Refining a minibinder against a DUF3368 domain protein

The target is a DUF3368 domain-containing protein, of which the sequence here may represent a single domain.

Target sequence: MGKIETAISNSGPLIHLSQIESFGLLGIIKNIYITKEVFDEVCSFSLPGSKEVKKSSNIKVKDLNYKAKDLSRLISDKYSLDLGEATSISLAKQEKINLFLTDDLSAKVVAKEFGLQVHGSIGIILRAFRVGVLKKQDVIRSVQNLHKKSSMFITADLISYVIKQIEKA

Starting minibinder, 83 residues: NEEEEEEEIERLLARFVDNPDDSEIFEELVERGAENPKVDHILLAAIREYSSENREIARALRRILQAIQAEQEIKSFLKEDEQ

Here is the predicted structure of the unmutated complex.
Amino acid sequence: MGKIETAISNSGPLIHLSQIESFGLLGIIKNIYITKEVFDEVCSFSLPGSKEVKKSSNIKVKDLNYKAKDLSRLISDKYSLDLGEATSISLAKQEKINLFLTDDLSAKVVAKEFGLQVHGSIGIILRAFRVGVLKKQDVIRSVQNLHKKSSMFITADLISYVIKQIEKA
Amino acid sequence: NEEEEEEEIERLLARFVDNPDDSEIFEELVERGAENPKVDHILLAAIREYSSENREIARALRRILQAIQAEQEIKSFLKEDEQ
């Protein structure tokens, strides 16, 4: 219910949601496209999320055409982004998909410059609450787990702030 | 007006770099960043400048940027409920 049609994802949300045992929340999105570079990052080294990415019918690897490859090099050079981030932004432009999922602070700033709507793992958790997949207490626990169980660089103070704002809603 | 606000943000950032434990400066930067997207770019540039010179400062600046982006997620979520 309330499905989002298609998004491009970087590796961060795939890894972090797997680490907090919440990869299934990505099911609120009908189609998720990832680049070969993102797939290789998660799956070639068996990072958290590797098994889920390989099993998920809603996650598809998409190739970049030559124009998008050139754009990704320009983005990487100009903004000092990792290849996964740069290729993901280029894929979004190639496919004319506006929704981009990333937890990388720099990639969020850059993607907004390219006119993309950007959300991280927190945004996915909040959307899951809106569509009724999570209750408020589950949202709070999931946000706490991003600090306690995931490799996401996020402080306890920020998590406390976010929880305080969610509780006031 | 916009140029004056950007100059004030840069001065506030300089004060934060001098005293990264100051919670009032932290909160002011987050509040302004939620309303002015130029704050994100200023912070990103500063993070890159300090990453090799002072990792503690670069980490402190990342916390501000994280807070701004988290606030944007929450405000977007709350605004959707009103509509």

The site includes the target helix bearing L105, V109 and K112, the stretch from H119 to R130, and another from F153 to Q165. The binder meets it mainly with its third and fourth helices. All structures and binding outcomes here come from calculation, and none from experiment. Each design is compared with the template, the best sequence up to that point.

Design 1. L44P is predicted to impair binding. In the binder's third helix, L44 packs against target S106 and V109. Proline keeps only V109, and nearby binder H41 loses its packing on target V109 and E113. Proline lacks a backbone amide hydrogen, so it probably disturbs the helix as well. The template stands.

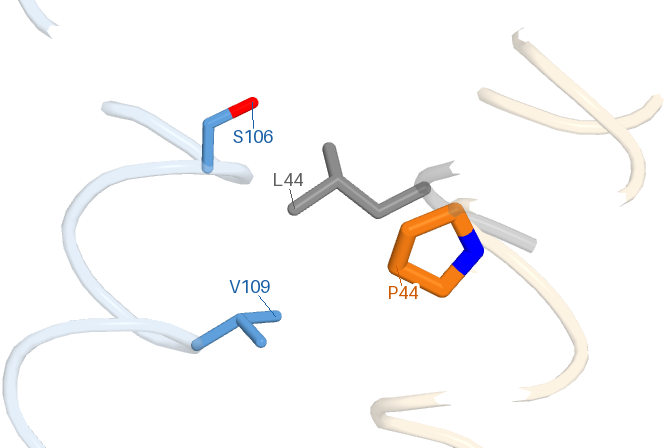
L44P beside target S106 and V109, with the old side chain gray, the new one orange and target residues blue. The close-ups each come from a single predicted structure, whose polar contacts are dashed; a bond that most other predictions lack is treated as absent in the text.

Design 2. Q69K leaves predicted binding about the same and is not kept. Q69, in the fourth helix, hydrogen-bonds to the backbone of target L105 and packs against L105 and K108. Lysine retains only K108 and brings its positive charge near target K112. The contacts do not explain why this costs so little.

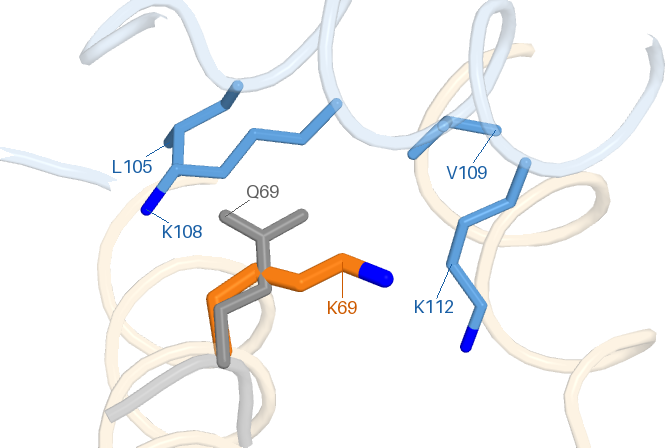
Q69K with target L105, K108, V109 and K112.

Design 3. E80L makes little difference to the calculation, so the template stays. In the binder's tail, leucine still lies against target R130 but gives up glutamate's salt bridge, while binder F77 gains target A169. That salt bridge seems dispensable.

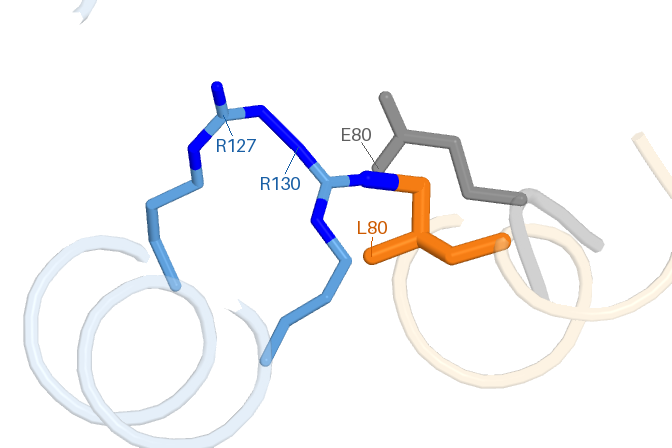
E80L with target R127 and R130.

Design 4. H41K/I74W/D81Y is predicted to diminish binding and is dropped. K41 exchanges a hydrogen bond to target E113 for a salt bridge but loses V109. The bulky W74 leaves target V162, reaches L126 and I166, and hydrogen-bonds to Q165. Y81 replaces a salt bridge to target R130 with packing. The new contacts apparently fail to compensate, though no single substitution can be blamed.

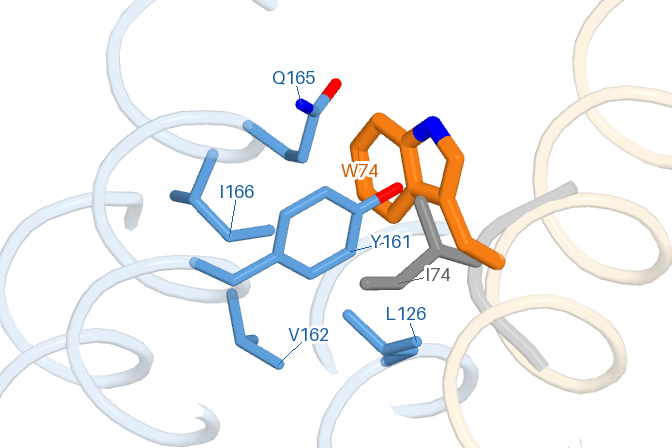
I74W with target L126, Y161, V162, Q165 and I166.

Design 5. D81E is neutral in the calculation and is not adopted. The longer acid preserves the tail's salt bridge to target R130, and an added hydrogen bond from the backbone of binder E80 to R130 brings no evident benefit.

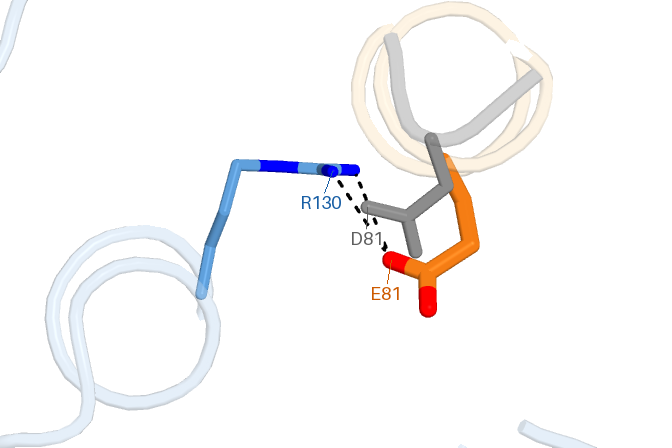
D81E beside target R130.

Design 6. L44K/E73Q/S76R is strongly disfavored by the calculation and is discarded. In the template, L44 covers target S106 and V109, E73 hydrogen-bonds to H119 and the G120 backbone, and S76 only grazes H119. The variant cannot be placed reliably, so its contacts are unknown. Adding positive charge and removing an acid near target K108 and K112 may contribute.

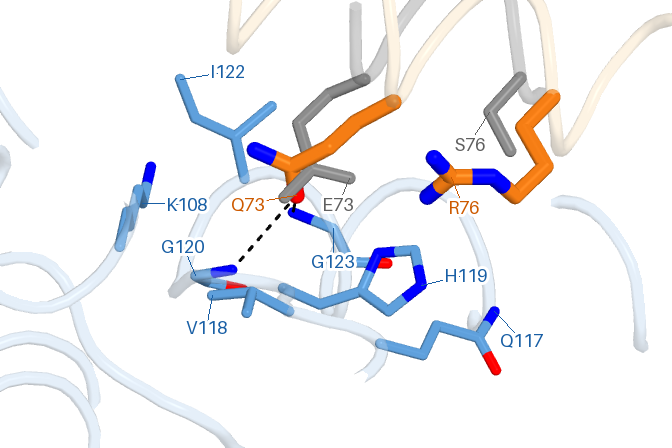
E73Q and S76R with target K108, Q117, H119 and G120.

Design 7. R63Q is predicted to improve binding and becomes the template. Arginine and glutamine both pack against target T155 from the fourth helix, so the contacts offer no explanation for the gain.

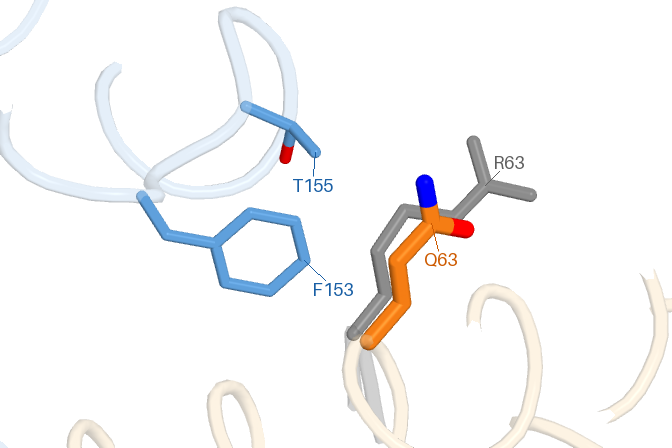
R63Q with target F153 and T155.

Design 8. Q69F is predicted to boost binding and is carried forward. Phenylalanine gives up the hydrogen bond to the target L105 backbone, keeps the packing on L105 and K108, and adds V109. A broad ring plausibly suits this surface of aliphatic side chains and lysine stems. Elsewhere, binder D40 gains a salt bridge to target K112 and binder Q63 reaches target F153.

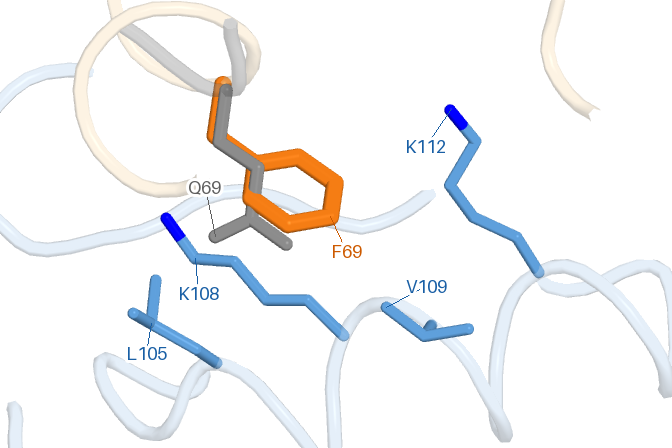
Q69F with target L105, K108, V109 and K112.

Design 9. Q72E is predicted to impair binding severely, and the template is unchanged. Q72, in the fourth helix, hydrogen-bonds to target K112. An acid might seem a natural partner for that lysine, yet the variant yields no trustworthy binding arrangement, and the contacts cannot say why.

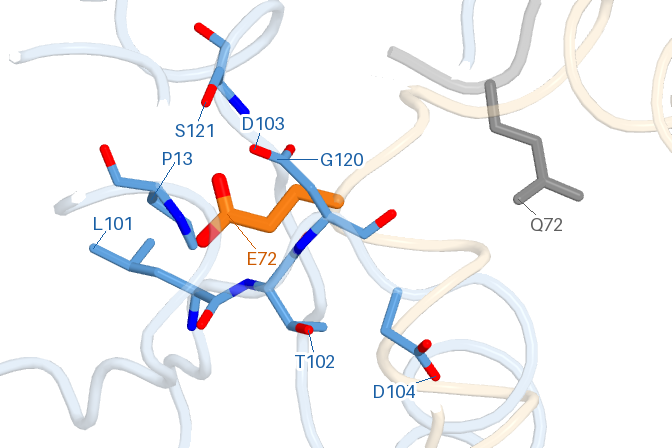
Q72E laid onto the earlier design's pose, with target residues including T102, D103, D104 and G120.

Design 10. F77Y has no clear effect on predicted binding and is not retained. Near the end of the fourth helix, F77 lies against target L126, F129, R130 and A169. Tyrosine keeps L126 but shifts toward H119, G123 and R127, suggesting that either placement serves an aromatic ring. Binder Q72 also loses its hydrogen bond to target K112, so losing that bond alone is unlikely to explain design 9.

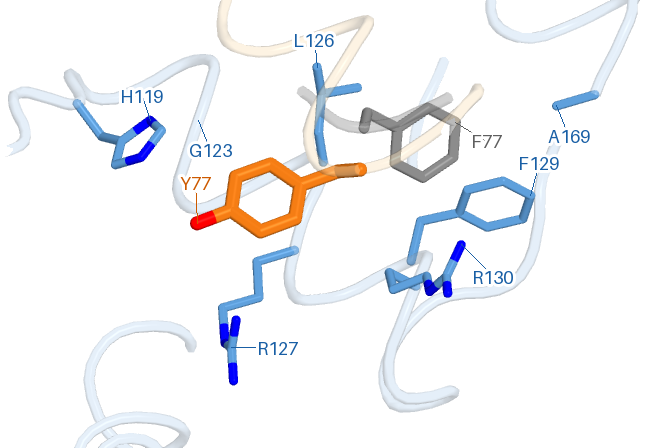
F77Y with target H119, G123, L126, R127, F129 and R130.

Design 11. The calculation disfavors L44E, which is set aside. Glutamate preserves leucine's packing on target S106 and V109 and even adds a hydrogen bond to S106. The likely cost is stripping water from a charged group next to valine. Together with the proline result, this suggests that the position needs a nonpolar, helix-friendly residue.

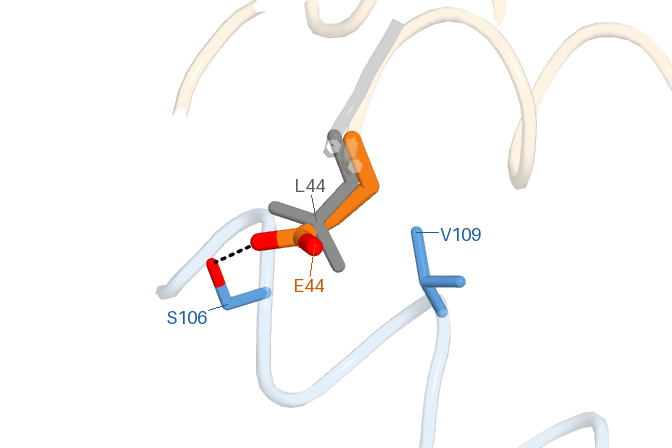
L44E with target S106 and V109.

Design 12. P37N/R62K/S76Y is favored by the calculation and becomes the template. N37, in the third helix, just brushes target K112, where proline had no lasting contact. K62 packs on target L105 and F153 as arginine did. Y76 goes well beyond serine, packing on target H119 and hydrogen-bonding to Q117, while binder F77 shifts toward H119 and G123. Tyrosine makes the most visible addition, but the credit belongs to the set.

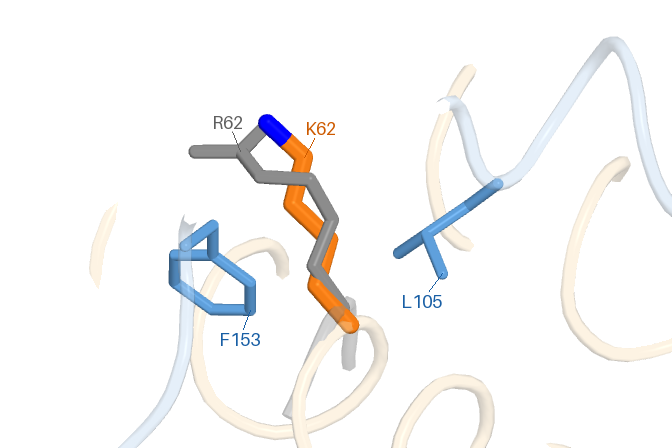
R62K with target L105 and F153.

Design 13. L43T/R59E/F77Y is predicted to diminish binding and is not kept. Binder position 43 makes no persistent target contact with either residue. E59 largely loses arginine's packing on target F153, while Y77 keeps the ring's contacts and adds target M1. Binder E73 also loses its hydrogen bond to target H119. F77Y was neutral on an earlier template, which tentatively points to the other substitutions.

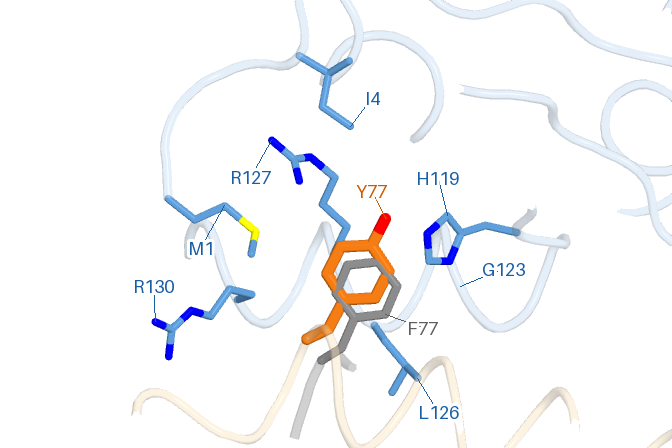
F77Y with target M1, H119, G123, L126 and R127.

Design 14. F69L is predicted to impair binding sharply, so phenylalanine stays. The ring now spans target L105, K108, V109 and K112, whereas leucine reaches only L105 and K108. Binder K62 also loses target L105. Hydrophobicity alone appears insufficient: glutamine, lysine and leucine all miss V109, so the ring's breadth is probably what counts.

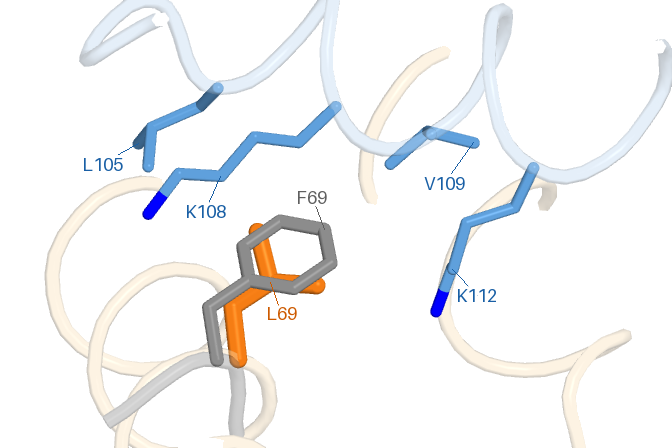
F69L with target L105, K108, V109 and K112.

Design 15. Q63H/E73S/L78V is heavily disfavored by the calculation and is dropped. H63 loses target F153 and scarcely meets T155. S73 still hydrogen-bonds to target H119 but loses the G120 backbone bond and the packing on H119 and G123. V78 keeps target L126 and gains a backbone hydrogen bond to R130, but gives up F129, Q165 and I166. Packing thins at every substituted position, a plausible shared cause.

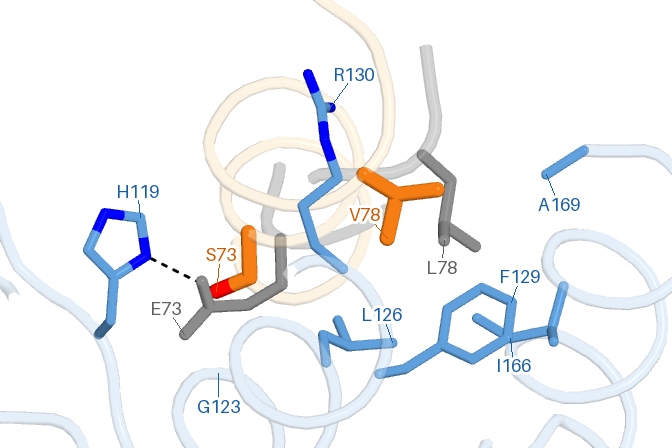
L78V and E73S with target H119, G123, L126, F129, R130 and I166.

Design 16. E31Q leaves predicted binding essentially unchanged and is not taken forward. This position in the binder's second helix has no stable target contact, with or without its charge.

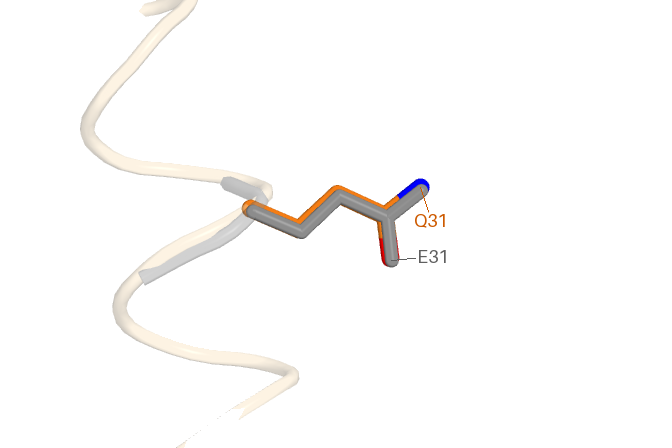
E31Q, with no target residue close enough to be drawn.

Design 17. R59V/E73V/F77L is predicted to diminish binding greatly and is discarded. V59 still packs on target F153. V73 cannot form glutamate's hydrogen bonds to target H119 and G120 and only skims the surface. L77 keeps target G123, L126 and R127 but loses H119, and binder L78 loses target L126. Every design that replaces E73 fares much worse, which implicates it, although it is never changed alone.

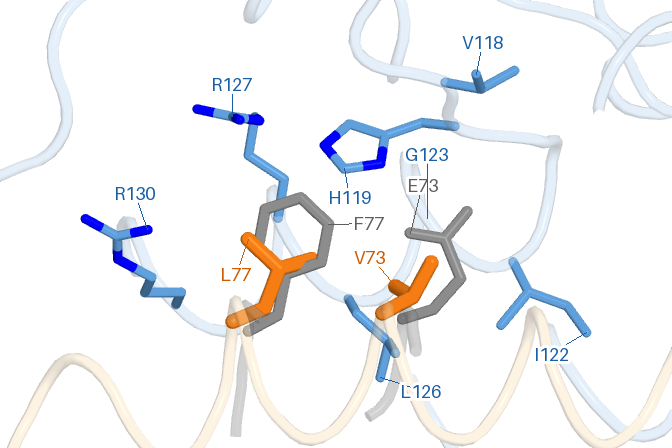
F77L and E73V with target V118, H119, G123, L126 and R127.

The best overall is design 12, which carries P37N/R62K/R63Q/Q69F/S76Y. It is predicted to bind far better than the starting minibinder, and its interface is modelled with confidence.

Final sequence: NEEEEEEEIERLLARFVDNPDDSEIFEELVERGAENNKVDHILLAAIREYSSENREIARALKQILQAIFAEQEIKYFLKEDEQ

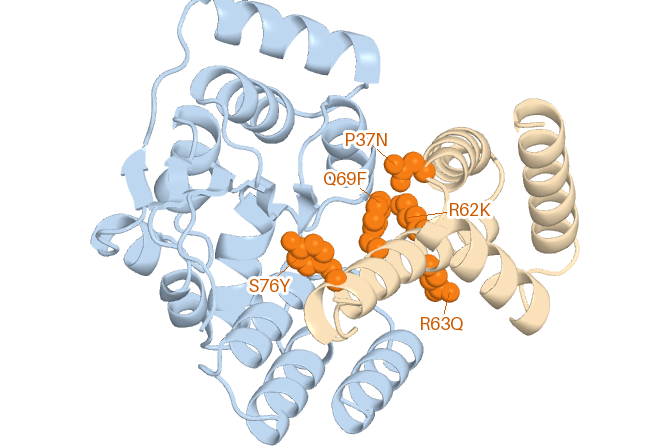
The final complex, with the target pale blue, the binder pale orange and side chains that differ from the start as orange spheres.

For this target, the predictions favor covering the helix around L105 and V109 with nonpolar side chains: leucine at binder position 44 and a broad phenylalanine ring at 69. They also favor glutamine at binder 63, beside target F153 and T155, and at 72, beside target K112. With less certainty, because the evidence comes from combined substitutions, they favor binder E73 hydrogen-bonding to target H119 and G120, Y76 reaching target Q117 and H119, and I74 and L78 packing around target V162, Q165 and I166. Either phenylalanine or tyrosine serves at binder 77, against target L126, while binder 31, 80 and 81 tolerate the single changes tried. The calculations argue against proline or glutamate at binder 44, leucine at 69, glutamate at 72, and combinations that shorten the side chains at 73, 77 or 78.